# Fitting an antibody to the surface of RelE

The surface covered by this antibody Fv spanned two stretches of strand, their adjoining loops and the end of a helix, mixing aromatic rings with polar and charged groups. It belonged to the addiction module toxin RelE from Candidatus Roizmanbacteria.

Target sequence: MYSIYLYKSRTDRPIIEKFIDSMDKDMQVRVRNAMRLLQTYGLVLLHNDFVRKIHQHPDIYELRLKGSIHIRLLFFLYNHSSFVIVHGYIKKSQKLPRRDIDIALKRVREFE

Starting Fv: VH: QVQLQQSGPELVRPGASVKMSCKASGYTITIRPIHWVKQRPGQALEWIGMIFQHYDKLTLNQKFRGKATLNVDKSSNTAYMQLSSLTSEDSAVYYCARLDVKKHYWGQGTTLTVSS VL: DIQMTQSPASLSASVGETVTITCRASENIGSQLTWYQQKQGKSPQLLVYNAKSLAEGVPSRFSGSGSGTQFSLKINSLQPEDFGGYFCQHETPTSLTFGGGTKLEVK

Predicted starting complex, target first:
């Protein structure tokens, strides 16, 4: 069992909440259900298509949702029992999302 | 270099209260949970609770409700634990700790002796 | 709450021997198990995280194994500096639970 925190900027902006709220209701439900799976199982989800590792040193993971749009939530393991979701984006191509990884890296480093 | 420096040993009478400190250096104390842990001589470690100021989270072990109070002072970069209504059972070494996944940072411990 | 049962409580061994310490969780915790070393009069130090991963600077003679409810810490070819206390730990969002500890003493 894990806690999931959503990234808060230095100015306390609810960036991740706004990203989720920008979606239709069906996708919001699916995002929340995917977060519940992460909360329950954690990094065991690396053994299937729901989670993959996208960066090392620091370790950053990607929660993957498929459907009418392809949602990605970038997160890291904050301690042994908590994740912080630091970035969300819509995947539009097969290319490595360098810009999105860089955003996530900057936000993860705020907690170092 | 992240370090946690704890306050010195305490000798107190039963029924009193004591307040211990844990000063962080090398990072801002509010951005990570700070845990408090009790260890009586020859005994296992016992978790007291944690405070995570950035997300306004405070969690206590049920055993320590009414006994321990946790606070963080951002301006001095220091965490505090107050123990109340002291008895001989409270005599122990108390640690503060930051417990990241791959690295742990422990204070050196504060020895509390409750003596009549 | 999840209970962590550690065995043995004490263990005598000689330099060069191989020893194994076990930890059992009262329910399935996956790989969410941490091992610590604590030398007398010192703060605990991280040895193994996530059941099997060695912390930075930990010698390769240490190894962690197990998942679910059964976990082991193995120390190959004991060195003089390895004698001391060892304990397992599990963390949830609401608690840290420690094993009872194993005292590893020189024979």
């Amino acid at each position: 069992m894990y806690s999931i925190y959503l990234y808060k900027s230095r100015t306390d902006r609810p960036i991740i909440e706004k990203f989720i709220d920008s979606m239709d209701k069906d996708m919001q439900v699916r995002v929340r259900n995917a977060m519940r799976l992460l909360q329950t199982y954690g990094l065991v989800l690396l053994h299937n298509d729901f989670v993959r590792k996208i960066h090392q040193h620091p370790d950053i993971y990607e929660l993957r949702l498929k459907g009418s749009i392809h949602i990605r939530l970038l997160f890291f393991l904050y301690n042994h029992s908590s994740f912080v979701i630091v970035h969300g984006y819509i995947k539009k191509s097969q290319k490595l999302p360098r810009r999105d990884i860089d955003i996530a890296l900057k936000r993860v480093r705020e907690f170092e | 270099q992240v370090q946690l420096q704890q306050s010195g040993p305490e000798l107190v009478r039963p029924g009193a209260s004591v307040k211990m400190s844990c000063k962080a250096s090398g990072y801002t104390i509010t951005i990570r949970p700070i845990h408090w842990v009790k260890q009586r001589p020859g005994q296992a470690l016992e978790w007291i609770g944690m405070i995570f100021q950035h997300y306004d989270k405070l969690t206590l072990n049920q055993k320590f409700r009414g006994k321990a109070t946790l606070n963080v002072d951002k301006s001095s970069n220091t965490a505090y634990m107050q123990l109340s209504s002291l008895t001989s059972e409270d005599s122990a070494v108390y640690y503060c700790a930051r417990l990241d996944v791959k690295k742990h940072y422990w204070g050196q411990g504060t020895t509390l002796t409750v003596s009549s | 709450d999840i209970q962590m049962t550690q065995s043995p409580a004490s263990l005598s061994a000689s330099v060069g021997e191989t020893v194994t310490i076990t930890c059992r969780a009262s329910e399935n915790i996956g790989s969410q198990l941490t091992w610590y070393q604590q030398k007398q009069g010192k703060s605990p130090q991280l040895l193994v995280y996530n059941a099997k991963s060695l912390a930075e600077g930990v010698p390769s003679r240490f190894s962690g194994s197990g998942s679910g409810t059964q976990f082991s810490l193995k120390i190959n070819s004991l060195q003089p500096e390895d004698f001391g206390g060892y304990f397992c730990q599990h963390e949830t969002p609401t608690s840290l639970t420690f094993g009872g500890g194993t005292k590893l003493e020189v024979k």

All structures and outcomes here were computed, and none was measured at the bench. Each round applied script-chosen mutations to the current lead, the best design up to that point. Binder residues carry VH or VL, and all others belong to RelE. Numbering is sequential along each chain and follows no antibody scheme.

## Round 1

The run began with VH P33S + VH H54K + VL Y49Q. The proline rested against Y78, the histidine touched F111 and hydrogen-bonded to K8 through its own backbone, and the framework tyrosine grazed H80. The predicted effect on binding was favorable, and this became the current lead.

VH S33 hydrogen-bonded to Y78, VH K54 gained a salt bridge to D12 and a bond to the S9 backbone, and VL Q49 settled against H80. The new polar contacts probably outweighed a few losses nearby, though this round could not divide the credit.

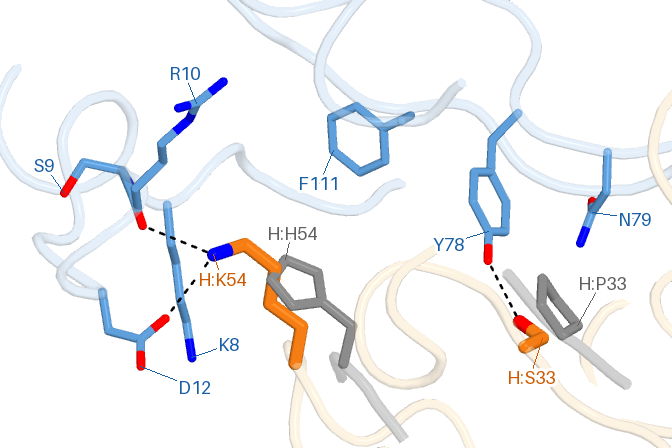
VH H54K and VH P33S near target K8, S9, D12 and Y78, with old side chains gray, new ones orange and target residues blue. Each close-up shows one of several predicted models, with close polar atoms joined by dashes; some don't hold up in repeat predictions, and the text doesn't count them.

## Round 2

VH K57R replaced a lysine that only brushed Y5. With arginine introduced, we saw much looser predicted binding, and the Fv could not be placed reliably. Such a marginal contact did not explain so large a loss.

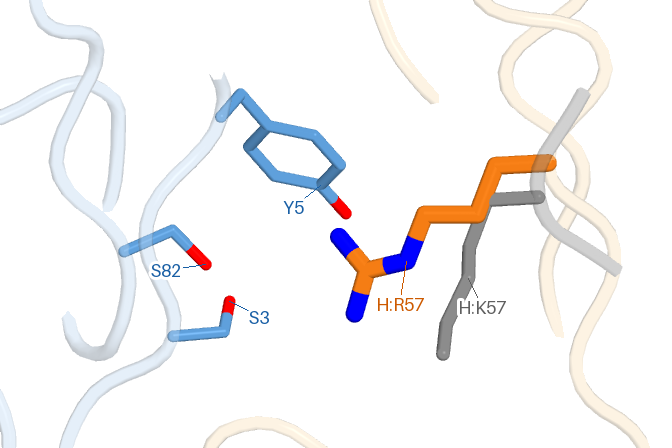
VH K57R overlaid on the earlier pose, beside target S3, Y5 and S82.

## Round 3

VH S33Y + VH K54Q changed the serine bonded to Y78 and the lysine paired with D12. The pair sharply weakened modelled binding.

The tyrosine lay against Y78 and N79 without the serine's hydrogen bonds, while glutamine reached D12 with only a neutral hydrogen bond. Either trade could have been costly.

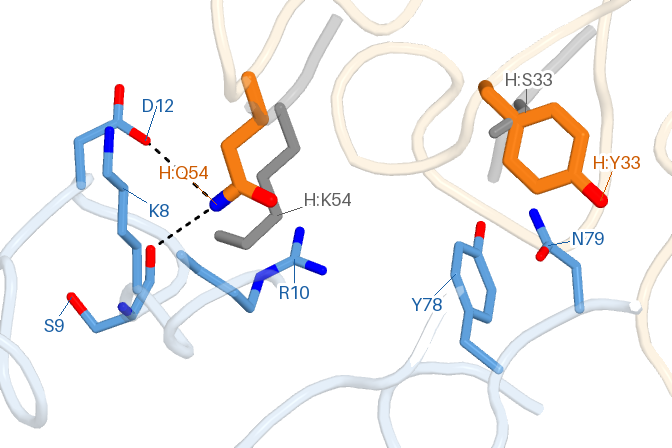
VH S33Y and VH K54Q near target D12, Y78 and N79.

## Round 4

VH R32M + VH K54W + VL P93F altered an arginine bonded to the Y78 backbone, the lysine at D12, and a proline nestled among M1, Y2, S3 and S81. The computed effect on binding was strongly unfavorable. No dependable pose emerged, leaving lost charge and added bulk as untested explanations.

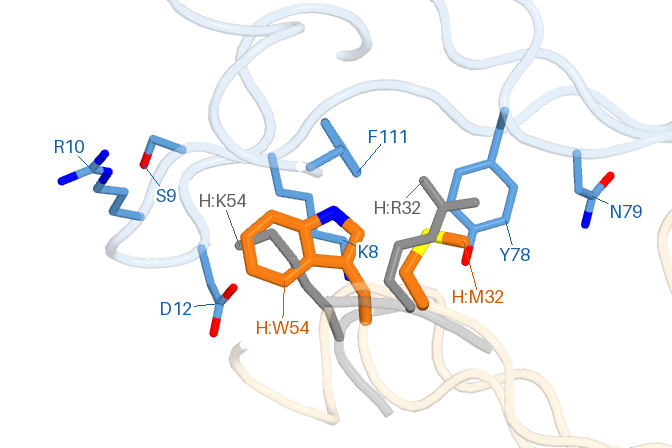
VH K54W and VH R32M overlaid on the earlier pose, near target K8, D12, Y78 and F111.

## Round 5

Next came VH S33N + VH D56E + VL T92V. The serine bonded to Y78, the aspartate skimmed K8, and the threonine's backbone bonded to S81. Introducing all three gave far looser predicted binding. The complex was too uncertain to single out a cause.

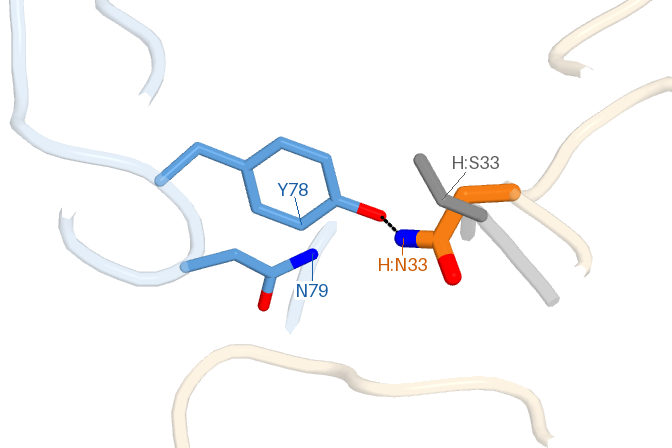
VH S33N beside target Y78 and N79.

## Round 6

VH F52N + VL E91W replaced a ring lying against Y5 and Y78 and a glutamate hydrogen-bonded to N79 and S81. Together they greatly weakened expected binding. There was no trustworthy pose, but removing aromatic packing and polar bonds at once may have left too little to orient the Fv.

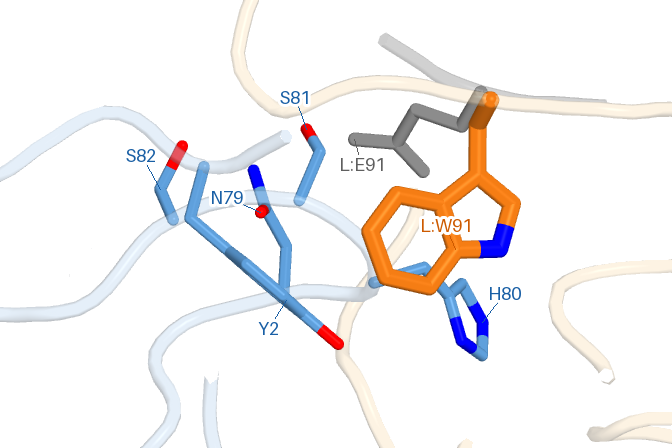
VL E91W overlaid on the earlier pose, near target N79, H80 and S81.

## Round 7

VH Y55F + VH V101I removed a hydroxyl and added a carbon. The tyrosine touched Y5, K8 and F111 and bonded to the K8 backbone, while the valine met L77 and N79. The predicted effect on binding was favorable, and both mutations joined the current lead.

Phenylalanine gave up that bond but added L6 and Y7, and isoleucine added Y78 and H80. Broader packing apparently made up for the hydrogen bonds to H80 lost by VH D100 and VH H104, though neither mutation was tested alone.

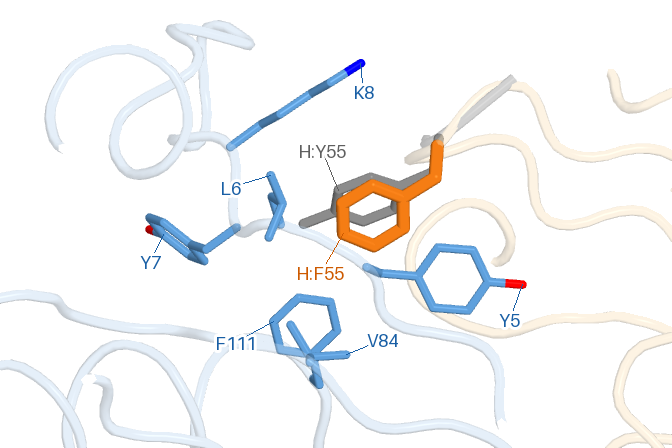
VH Y55F among target Y5, L6, Y7, K8 and F111.

## Round 8

VH R32Y replaced the arginine that leaned on Y78 and bonded to its backbone. With tyrosine there, modelled binding became much looser.

The ring touched Y78 and F111 and bonded to the F111 backbone instead. Across the interface, VL E91 lost N79 as a hydrogen-bond partner and VL T92 lost S81, suggesting that the whole Fv had shifted.

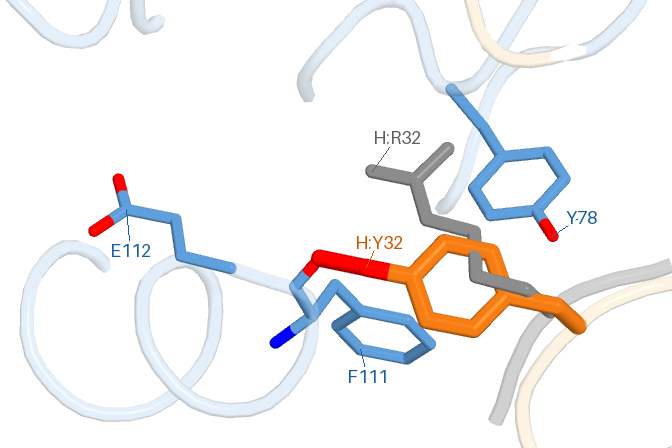
VH R32Y beside target Y78, F111 and E112.

## Round 9

VH R32L + VL P93L put leucines in place of the arginine at Y78 and the proline covering RelE's first three residues and S81. This severely weakened predicted binding.

VH L32 touched Y78 and F111, but its side chain could not hydrogen-bond, and VL L93 kept only M1 and Y2. Nonpolar contact seemed a poor substitute for the original bond and fit.

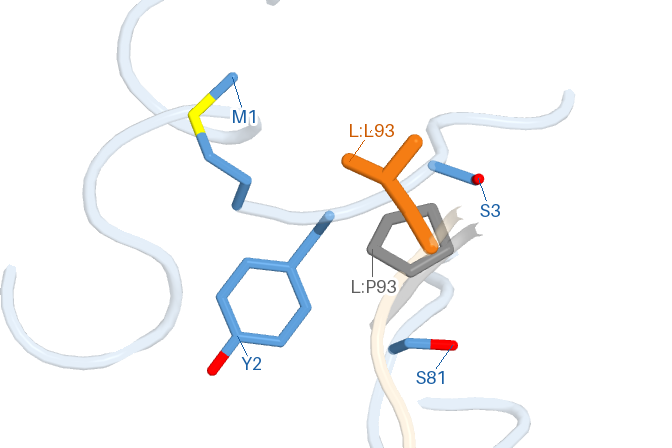
VL P93L near target M1, Y2, S3 and S81.

## Round 10

VH K54H restored the starting histidine where lysine now paired with D12 and bonded to the K8 and S9 backbones. Its computed effect on binding was unfavorable.

Histidine returned to F111 and kept a bond to K8, but reached neither S9 nor D12. This lone reversal supported lysine itself, probably because its length and positive charge suited that loop.

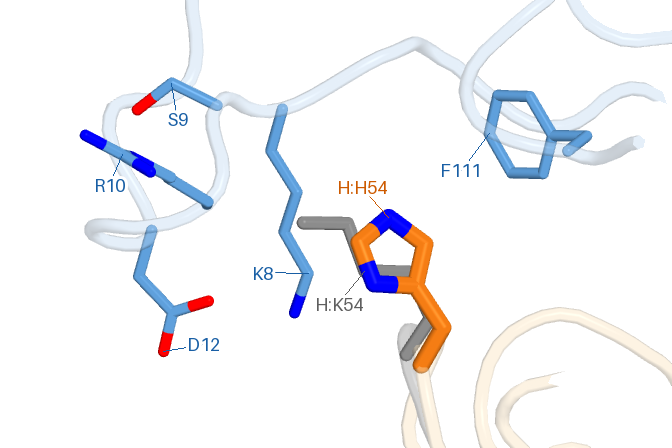
VH K54H near target K8, S9, D12 and F111.

## Round 11

VH S33G + VH R98I + VH I101T changed the serine bonded to Y78, an arginine grazing F111 and E112, and the isoleucine spanning L77 to H80. Once they were introduced, predicted binding was far looser.

Glycine kept the backbone bond to Y78, VH I98 made no lasting contact, and threonine lost H80 while gaining a backbone bond to Y78. Extra flexibility or thinner packing may have contributed.

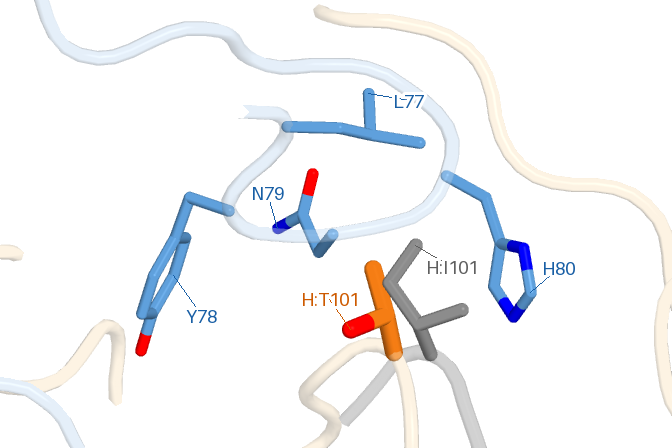
VH I101T along target L77, Y78, N79 and H80.

## Round 12

VH R32A + VH F55M + VH I101S replaced the arginine at Y78, the ring covering Y5 through K8 and F111, and the isoleucine along L77 to H80. The trio greatly weakened modelled binding.

Alanine scarcely reached Y78, methionine retained only Y5 and F111, and serine lost H80. New polar contacts elsewhere apparently could not repay the missing packing.

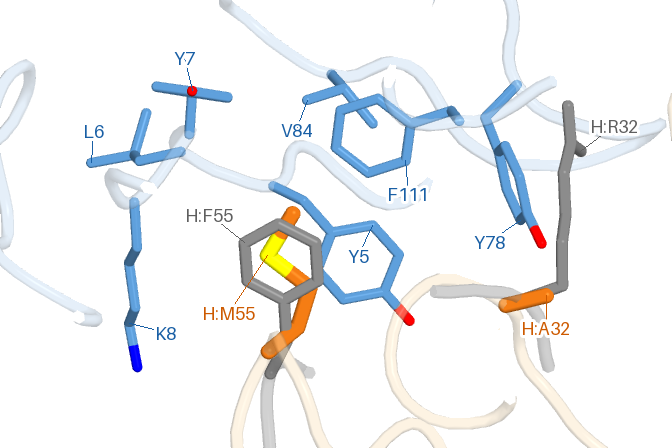
VH F55M and VH R32A near target Y5, K8, Y78 and F111.

## Round 13

VH K54H + VL Q49Y + VL E91R changed the lysine paired with D12, the glutamine now bonded to H80, and the glutamate bonded to N79 and S81. The predicted effect on binding was heavily unfavorable, with no reliable pose. The histidine had already hurt on its own, and reversing the glutamate's charge may have compounded that.

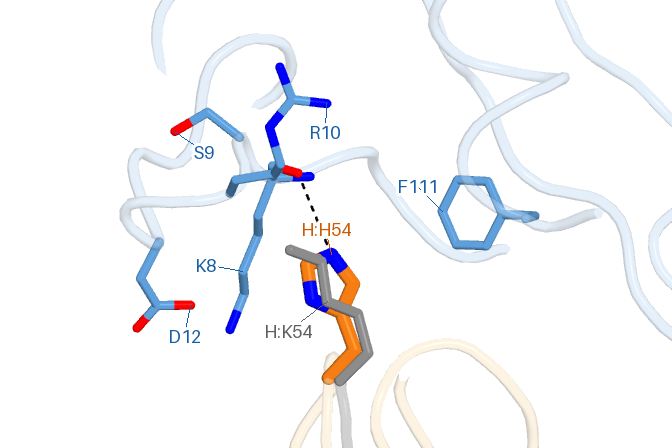
VH K54H beside target K8, S9, R10 and D12.

## Round 14

VH S33K + VH I101V lengthened the residue bonded to Y78 and shortened the one spanning L77 to H80. With both in place, we saw much looser computed binding.

Lysine added contacts with Y5 and S82, but valine lost Y78 and H80, and VL contacts with H80 and S81 slipped. Gains in one spot seemingly came at the expense of the wider fit.

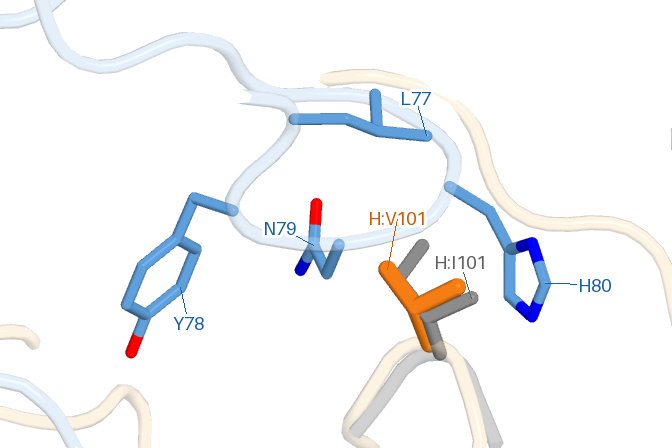
VH I101V beside target L77, Y78, N79 and H80.

## Round 15

VH K54Q + VH F55M altered the neighbors that together held Y5 through S9, D12 and F111. They weakened predicted binding by a wide margin.

Glutamine hardly met the target, and methionine lost Y7 and K8. A new salt bridge from VH D56 to K8 appeared insufficient to replace that hold.

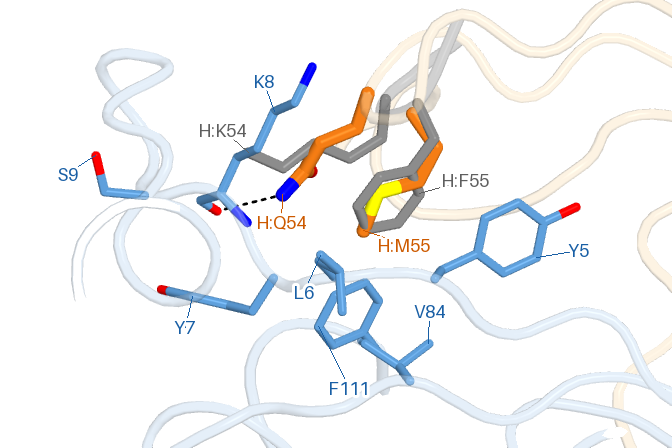
VH F55M and VH K54Q near target Y5, Y7, K8 and F111.

## Round 16

VL E91L replaced the glutamate that bonded to N79 and S81 and rested against H80. Its modelled effect on binding was strongly unfavorable.

Leucine touched only N79, and neighboring VL T92 lost its bond to S81. This polar patch probably needed hydrogen-bond acceptors, which a leucine side chain lacks.

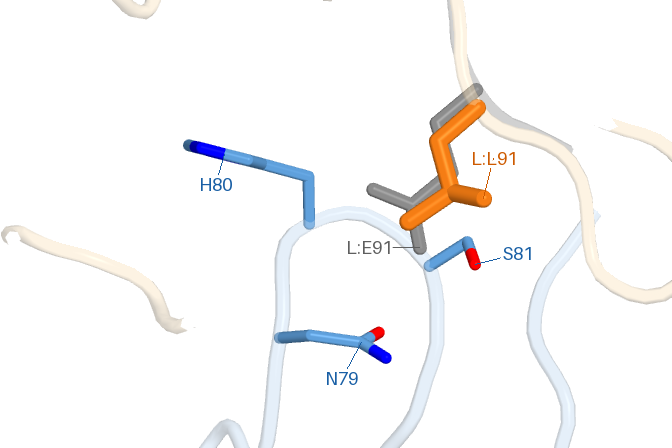
VL E91L beside target N79, H80 and S81.

## Round 17

VH I31L + VH I101M exchanged two isoleucines, one against F111 and the other along L77 to H80. Introducing them left expected binding far looser.

Leucine only skimmed the target, methionine lost Y78, and VL E91 lost its packing against H80 and S81. Both replacements were hydrophobic, so shape was the likelier problem.

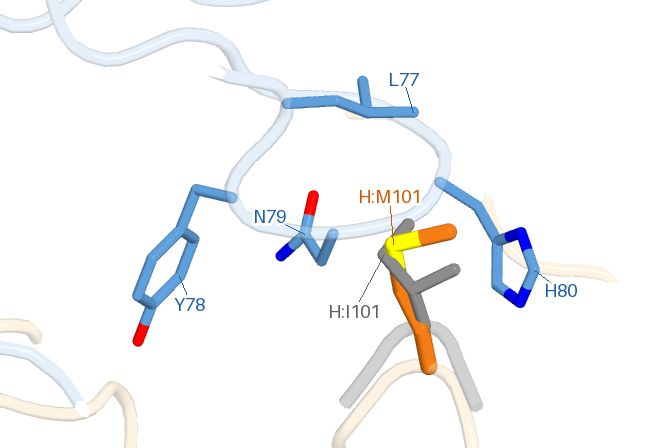
VH I101M along target L77, Y78, N79 and H80.

## Round 18

VH S33D replaced a serine that by now bonded to Y78 only through its backbone. The mutation improved predicted binding and entered the current lead.

Aspartate kept that bond while adding a side-chain hydrogen bond and packing with Y78. VH R32 moved its bond from the Y78 backbone to the side chain and gained packing with F111, and VL N50 bonded to H80. Fuller engagement of Y78 was the likely benefit.

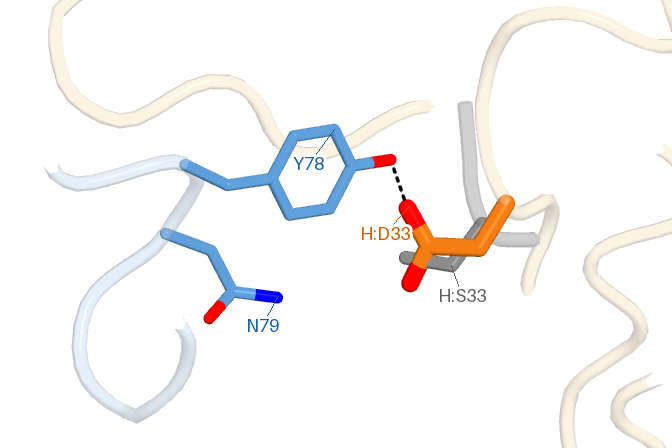
VH S33D beside target Y78 and N79.

## What RelE wanted from a binder

The best design came from round 18 and carried VH P33D + VH H54K + VH Y55F + VH V101I + VL Y49Q. It was predicted to bind far better than the start, with a confidently modelled interface.

Final Fv: VH: QVQLQQSGPELVRPGASVKMSCKASGYTITIRDIHWVKQRPGQALEWIGMIFQKFDKLTLNQKFRGKATLNVDKSSNTAYMQLSSLTSEDSAVYYCARLDIKKHYWGQGTTLTVSS VL: DIQMTQSPASLSASVGETVTITCRASENIGSQLTWYQQKQGKSPQLLVQNAKSLAEGVPSRFSGSGSGTQFSLKINSLQPEDFGGYFCQHETPTSLTFGGGTKLEVK

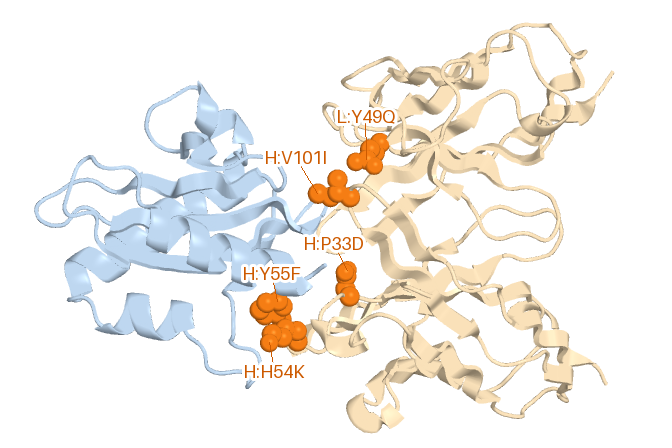
The final complex, with RelE pale blue, the Fv pale orange and side chains that differ from the start as orange spheres.

Around Y78, the predictions favored hydrogen-bonding partners: arginine at VH 32 and aspartate at VH 33. They also favored lysine at VH 54 for D12 and the nearby backbone, and glutamate at VL 91 for N79 and S81. Single mutations supported all four choices.

For packing, they favored phenylalanine at VH 55 over Y5 through K8 and isoleucine at VH 101 over L77 through H80, with VH I31, VH F52 and VL P93 retained. That evidence was less direct, since these positions only changed alongside others.

The predictions argued against trading the polar anchors for hydrophobic side chains, and against combinations that made the packing residues smaller or more flexible. They also disfavored arginine at VH 57, a conservative change whose cost the contacts left unexplained.